# Binding the helical surface of FlgN

The bacterial flagellar protein FlgN poses a mixed chemical problem. Its helices present leucines, isoleucines and aromatic rings alongside charged and amide side chains, so a binder must cover nonpolar surface without stranding polar groups. Here the binder is an 81-residue helical miniprotein. All structures and outcomes below are computed; none comes from a binding measurement.

Target sequence: MLMTIKNKSLENLLILLREYILLLEELLSCLEKEKMFIIDPSLDELYEMNKQKQNILLKIKLAKESVKNILNEFEPNISLKRLIEKIPRSHLREEISHVYREIISLSELIEFTNRQNKEFIQDSLNCISDCIYMFINSSSELHSYRKDGKEFSSQAHFFNQKV

Starting binder: MLDPYSMLLIIFYLAAFIKNGDEEDLEKLIEVLESEEEIAEDEEDAEYIKEFIDELREMIDEKKSAEEIFIPVYNFLKENI

In silico complex, binder last:
């Protein structure tokens, strides 16, 4: 039982988790640069920065899938936390545990930083979209799309008669 | 949920398209959506975005005006804000 977990597979897992940490660090750096564009935005620079961010996020998605596939080699749908609990005490277990805690800390910091960035631009998103909507609405009939498209098709018969 | 910076880009490219009528701006808007589809964490979110991309491309093929394209884009963004 205690020797059912292969050291080679654990070493491969550790390598992948360390690569995942590097991707998380790249993402955090990208999120911090995004704050600078709020101050002096250029549409072309914002577009290029967003493309870079999207590329990093794609690499992270693929790395998560790779980690999931390695974990499934040990047990179907096992979490990394659960797998670590099953590893016999060793230097390798210690290293994997340390990397896991780093991943958790980085993930929490990334989530916090992303939330801050979202808050900074949320009012701008609402203001710009509402200004464009008001401009379009004053020059054309936009009320038919105010809600759900389904409401557009059904309301003429029912509400006019009841009111 | 779309990334807030992606939503900001979509709004700016839509505004540029309304102002100038340059289809390149609309293609950049769609490229932002395609990137969001690609990075979506689950299949349901990816399909949601893909259905909207397909709707936009259909409107472009039907030669809908910028004002007609604005309404669905605005509604899509409001659902994600």
């Amino acid at each position: 039982m205690l020797m059912t977990i292969k050291n080679k597979s654990l070493e491969n897992l550790l390598i992948l988790l360390r690569e995942y940490i590097l991707l998380l660090e790249e993402l955090l750096s990208c999120l911090e640069k995004e704050k600078m564009f709020i101050i002096d935005p250029s549409l072309d620079e914002l577009y290029e920065m967003n493309k870079q961010k999207q590329n990093i996020l794609l690499k992270i998605k693929l790395a998560k899938e790779s980690v999931k596939n390695i974990l499934n080699e040990f047990e179907p749908n096992i979490s990394l936390k659960r797998l670590i609990e099953k590893i016999p005490r060793s230097h390798l277990r210690e290293e994997i545990s340390h990397v896991y805690r780093e991943i958790i800390s980085l993930s929490e910091l990334i989530e916090f930083t992303n939330r801050q960035n979202k808050e900074f631009i949320q009012d701008s998103l609402n203001c710009i979209s509402d200004c464009i909507y008001m401009f379009i609405n004053s020059s054309s009939e936009l009320h038919s799309y105010r809600k759900d498209g389904k409401e557009f098709s059904s309301q003429a018969h029912f509400f006019n008669q009841k009111v | 949920m779309l990334d807030p910076y992606s939503m900001l880009l979509i709004i700016f490219y839509l505004a540029a398209f309304i102002k100038n009528g340059d289809e390149e701006d609309l293609e950049k808007l769609i490229e932002v959506l395609e990137s969001e589809e690609e990075i979506a964490e689950d299949e349901e979110d990816a399909e949601y975005i893909k259905e909207f991309i397909d709707e936009l491309r259909e409107m472009i093929d039907e030669k809908k005006s910028a004002e007609e394209i604005f309404i669905p884009v605005y509604n899509f963004l409001k659902e994600n804000i």

Each design mutates the reference, meaning the best binder so far, and is compared with it. Mutations always refer to the binder.

## The middle of helix 1

The first design is Y13F, at a helix 1 tyrosine that rests against target L43 and Y47. The predicted effect is positive, and this becomes the reference. F13 keeps the same partners, while binder K28 gains contact with target Y47. The hydroxyl has no hydrogen bond to the target, so removing it may spare the cost of burying a polar group.

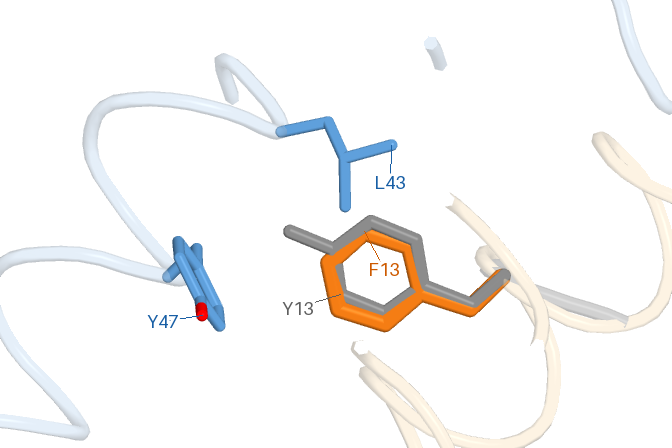
Y13F beside target L43 and Y47, with the old binder overlaid on the new pose; in close-ups the old side chain is gray, the new one orange and target residues blue. Only one of the repeated predictions is pictured each time, with dashes for its possible hydrogen bonds; the discussion ignores those that don't recur across predictions.

F12T/E31D alters a ring lying on target L43 and I128 and a helix 2 glutamate hydrogen-bonded to target Y47. Predicted affinity is about the same, so the reference stays. T12 reaches only L43, while D31 keeps the hydrogen bond. Elsewhere, a salt bridge forms to target D44 and another to target D130 disappears, so gains and losses may cancel.

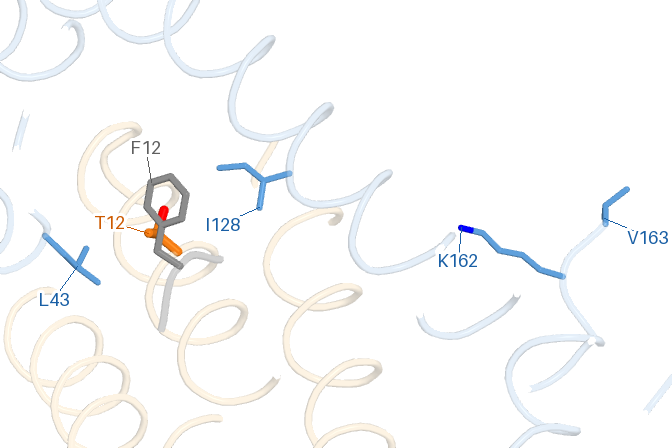
F12T with target L43, I128, K162 and V163.

In I11V/A40I, the old isoleucine touches target L125 and S129, and the loop alanine bonds through its backbone to target K61. The model sees little difference, and neither mutation is kept. V11 contacts target I128 instead, and I40 preserves the backbone bond, which needs no particular side chain.

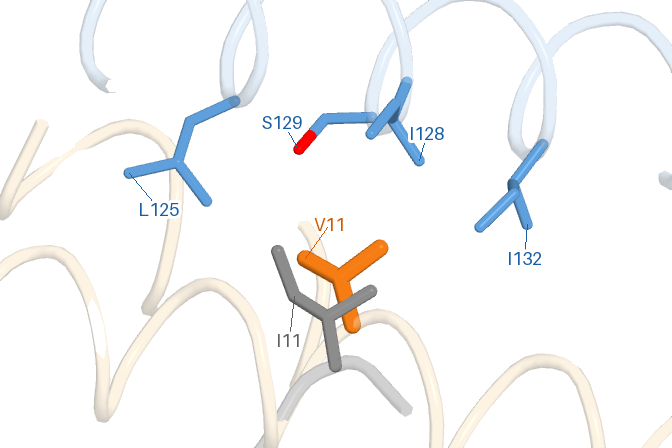
I11V among target L125, I128, S129 and I132.

## The start of helix 1 and the Q54 edge

P4W/E36Y replaces a proline nestled against target K118 and I121, and a helix 2 glutamate hydrogen-bonded to target Q54. This design is far less likely to bind, by the model, and is dropped. The complex cannot be modelled with confidence, so no new contacts can be read. Either bulky ring might fit poorly.

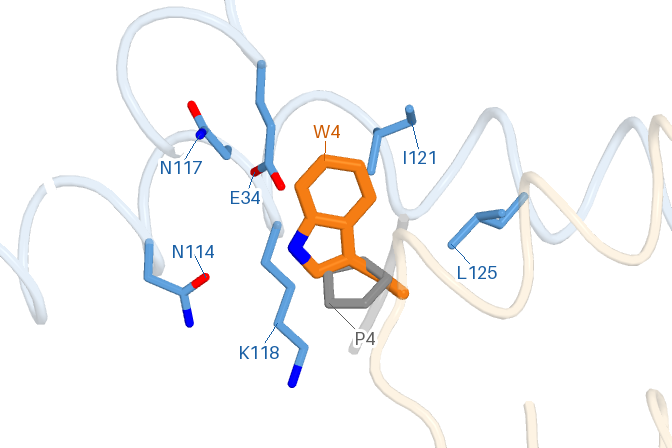
P4W with target E34, N114, K118 and I121.

P4N changes the same proline, on target K118 and I121, by itself. Predicted affinity is much higher, and the design becomes the reference. N4 retains contact with I121 and adds a hydrogen bond to target E34, while binder D3 and Y5 settle against target K53. A small amide probably suits this polar corner because it can donate hydrogen bonds, which proline cannot.

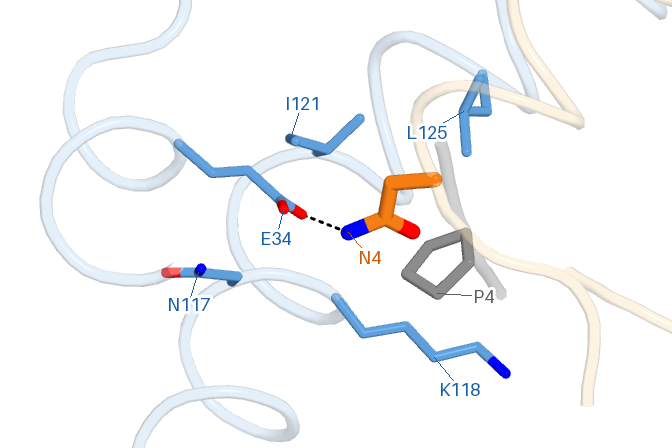
P4N with target E34, N117, K118 and I121.

S35K replaces a helix 2 serine that hydrogen-bonds to target Q54. The result is inferior by the score and is set aside. K35 only grazes Q54, suggesting that the long, flexible chain gives up a useful bond for little in return.

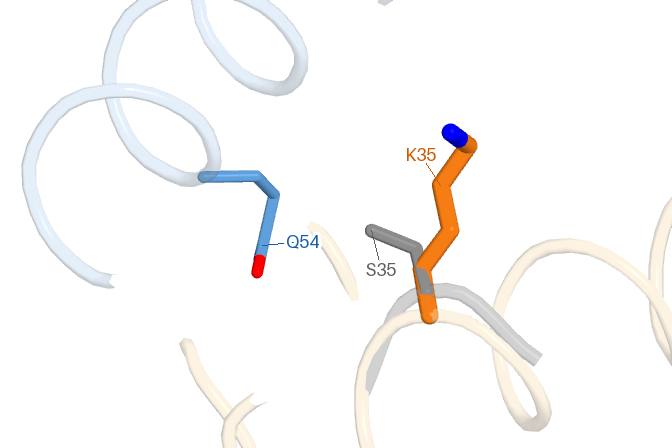
S35K beside target Q54.

Y5L/S35K pairs that mutation with one at a tyrosine lying across target E34, F37, L46, M49, N50 and K53. Together they are predicted to boost binding, and both enter the reference. L5 keeps all those partners except F37, and K35 rests on Q54. Binder N4 trades its bond to target E34 for bonds to target N114. Since S35K alone is unfavorable, Y5L probably supplies the gain, perhaps because a smaller side chain lets the helix seat better.

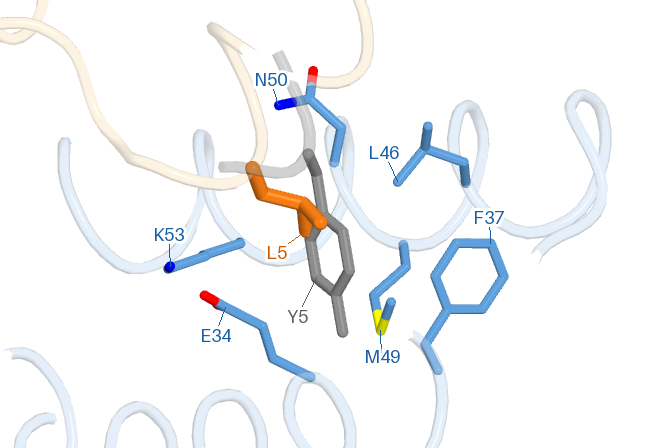
Y5L among target E34, F37, L46, M49, N50 and K53.

## The rim of the interface

E41D/I81L changes a loop glutamate salt-bridged to target K64 and the terminal isoleucine, which lies on target Q122 and L125. The score hardly moves, and the reference stands. Both replacements keep their partners, as might be expected when charge and hydrophobicity are conserved.

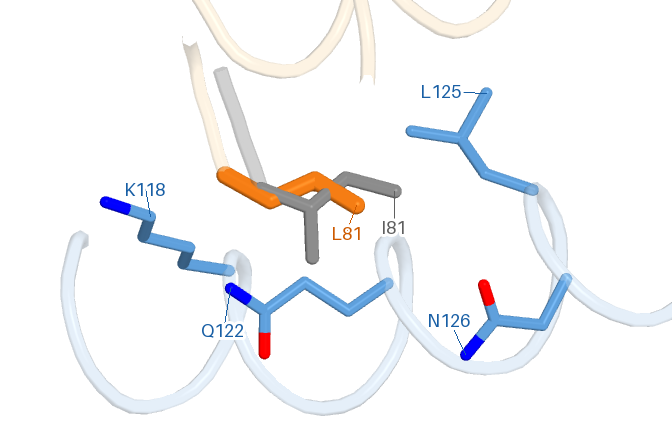
I81L with target K118, Q122, L125 and N126.

I18V trims a side chain near the end of helix 1 that touches target F135 and I136. The predicted effect is neutral, so it is not adopted. V18 holds both contacts and also meets target I132; this patch apparently accepts either branched residue.

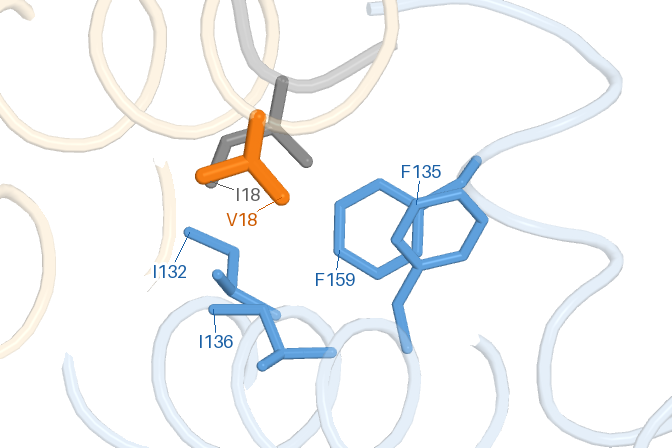
I18V with target I132, F135, I136 and F159.

I18V/E31I repeats that trim and replaces the glutamate hydrogen-bonded to target Y47. Predicted affinity again matches the reference, which is retained. V18 sits as it does alone, and I31 makes no lasting contact with the target. The bond to Y47 therefore seems dispensable.

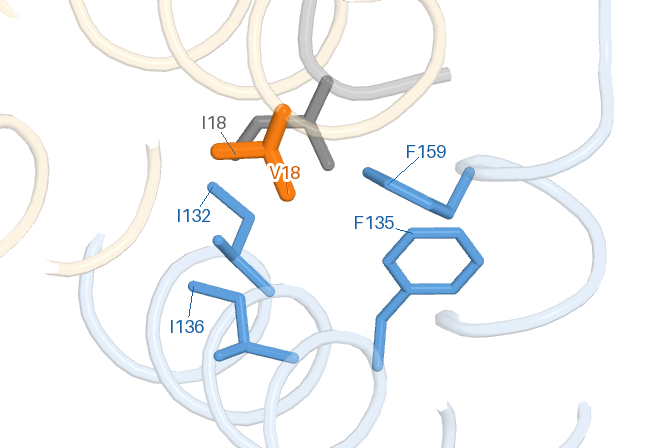
I18V, in the I18V/E31I design, with target I132, F135, I136 and F159.

E38S shortens a helix 2 residue that leans on target L58 and bonds through its backbone to target K61. The mutation is predicted to diminish binding and is discarded. S38 keeps the backbone bond but cannot reach L58, and neighboring binder I39 loses target Q54. The glutamate's methylene groups probably provide useful nonpolar cover.

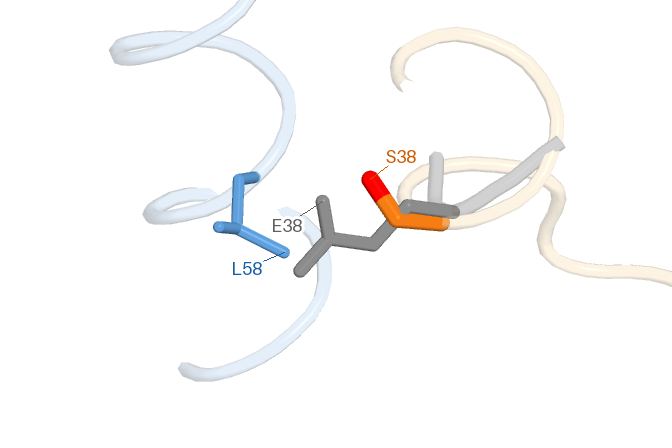
E38S beside target L58.

## The binder helices and chain ends

L9P replaces a leucine within helix 1 that sits against target L46, Y47 and N50. The predicted effect is strongly negative, and the leucine stays. P9 loses Y47, and binder N4 loses its bonds to target N114. Proline lacks the backbone NH that a helix needs here, so distortion probably compounds the lost packing.

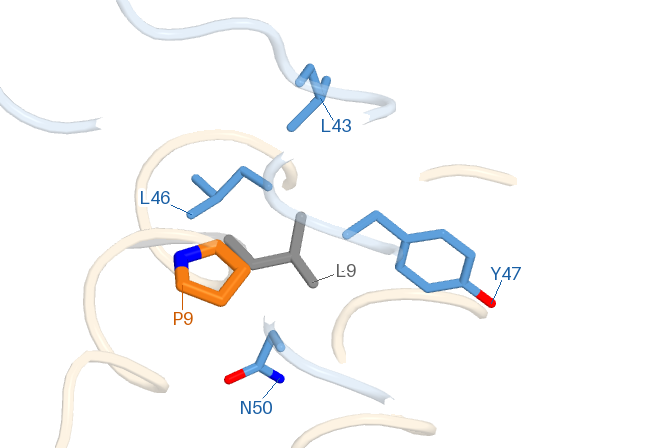
L9P with target L43, L46, Y47 and N50.

N20F/V32A changes a helix 1 asparagine with no persistent target contact and a helix 2 valine whose backbone bonds to target Q54. The design is far inferior by the score and is dropped. Neither new residue holds a target contact, and the binder shifts, loosening contacts along helix 1. The fold's internal packing may be disturbed, but neither mutation can be singled out.

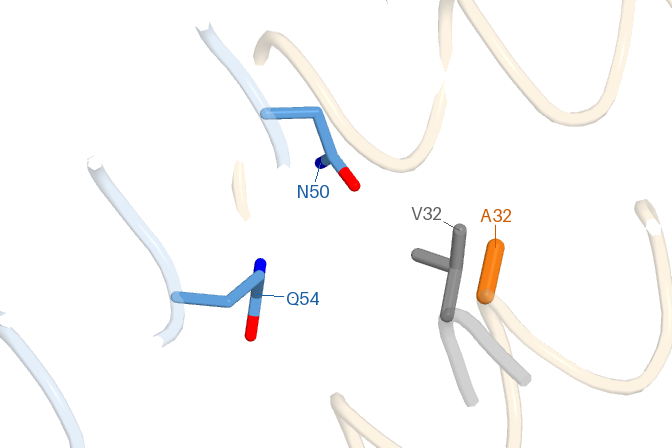
V32A with target N50 and Q54.

I81L now appears alone, at the terminal residue touching target Q122 and L125. It is about as likely to bind as the reference, by the model, and is not kept. Leucine covers the same partners, suggesting that branching matters little here.

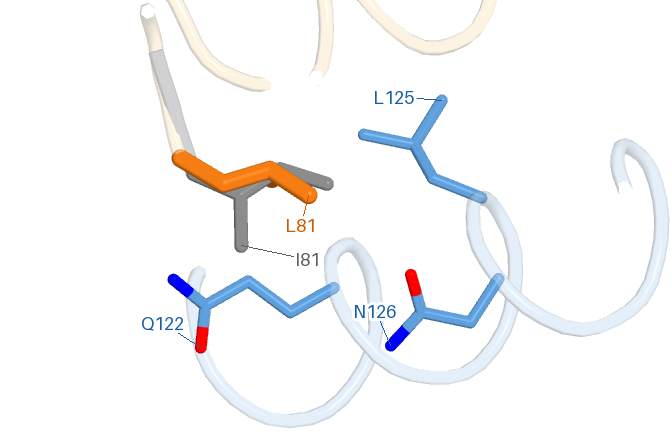
I81L with target Q122, L125 and N126.

D3P replaces the loop aspartate just before helix 1, which salt-bridges to target K53 and touches target L57, but also lies near the like charge of target E34. Predicted affinity is much lower, so the reference stands. P3 holds no target contact, and binder N4, L5 and L8 all lose interactions. Losing a polar anchor and stiffening the backbone probably outweigh any relief from repulsion.

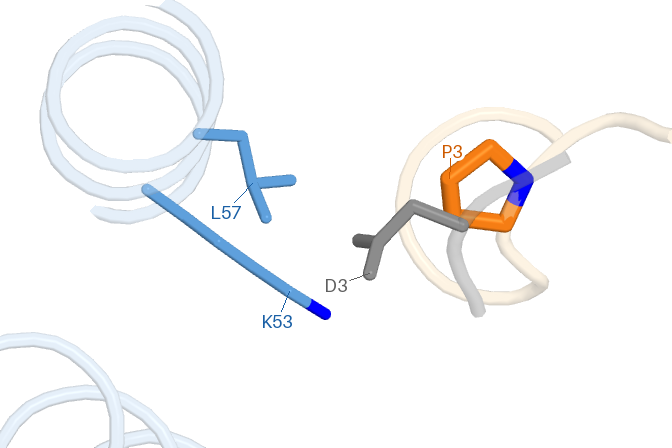
D3P with target K53 and L57.

I11F enlarges a helix 1 residue now resting on target L125, I128 and I132. The predicted effect is negligible, and isoleucine remains. F11 adds target S129, and nearby binder residues gain nonpolar contacts, but binder N4 loses its bonds to target N114. Better coverage here may be offset at the start of the helix.

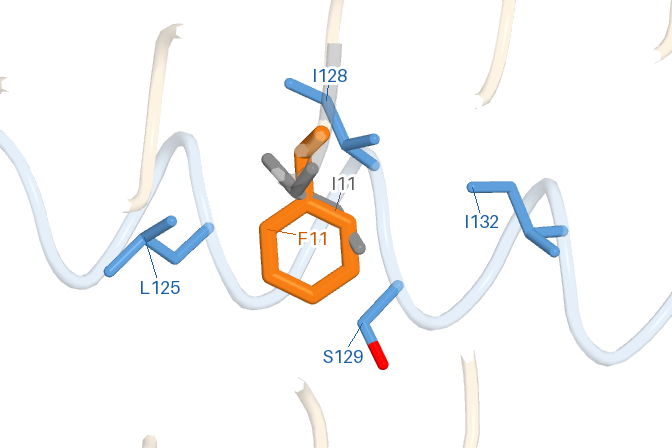
I11F among target L125, I128, S129 and I132.

D3N/I71E changes the aspartate that touches target K53 and L57 near E34, along with a helix 4 isoleucine lacking any stable target contact. The pair is superior by the score and becomes the reference. N3 hydrogen-bonds to target N50 and K53 and still touches L57, while binder N4 regains target E34. E71 makes no lasting contact. A neutral amide plausibly removes the repulsion while preserving the anchor, although an indirect contribution from I71E cannot be excluded.

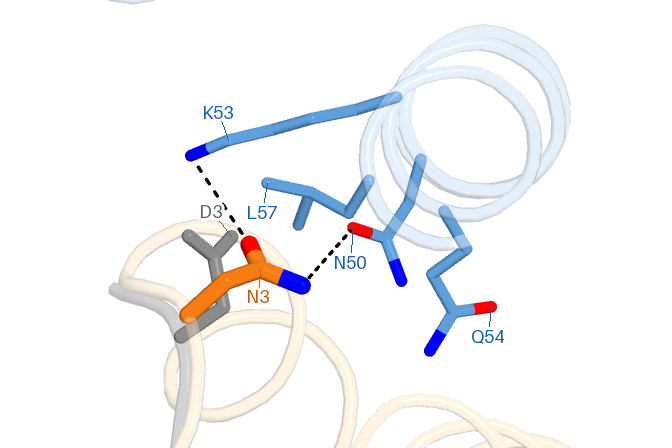
D3N with target N50, K53, Q54 and L57.

## What FlgN wants from a binder

The best design overall carries D3N/P4N/Y5L/Y13F/S35K/I71E. It is far superior to the start by the score, and its interface is modelled with confidence.

Final binder: MLNNLSMLLIIFFLAAFIKNGDEEDLEKLIEVLEKEEEIAEDEEDAEYIKEFIDELREMIDEKKSAEEIFEPVYNFLKENI

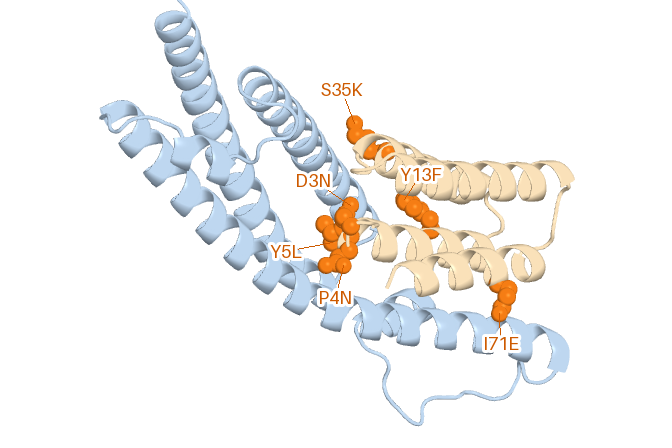
The final complex, with the target pale blue, the binder pale orange and side chains that differ from the start as orange spheres.

The predictions favor an interface carried by helix 1 and the residue just before it. Small, neutral amides suit binder positions 3 and 4, where they bond to target N50, K53, E34 and N114. Leucines suit positions 5 and 9, against target L46, and phenylalanine suits position 13, against target L43 and Y47. On helix 2, position 38 prefers a side chain long enough to reach target L58.

Binder positions 11, 18 and 81 accept the alternative hydrophobic residues tried, and position 31 can do without its hydrogen bond. Lysine at 35 is carried along but is unfavorable alone.

The predictions argue against proline at binder positions 3 and 9, and against serine at 38. They also disfavor P4W/E36Y and N20F/V32A, though only as pairs.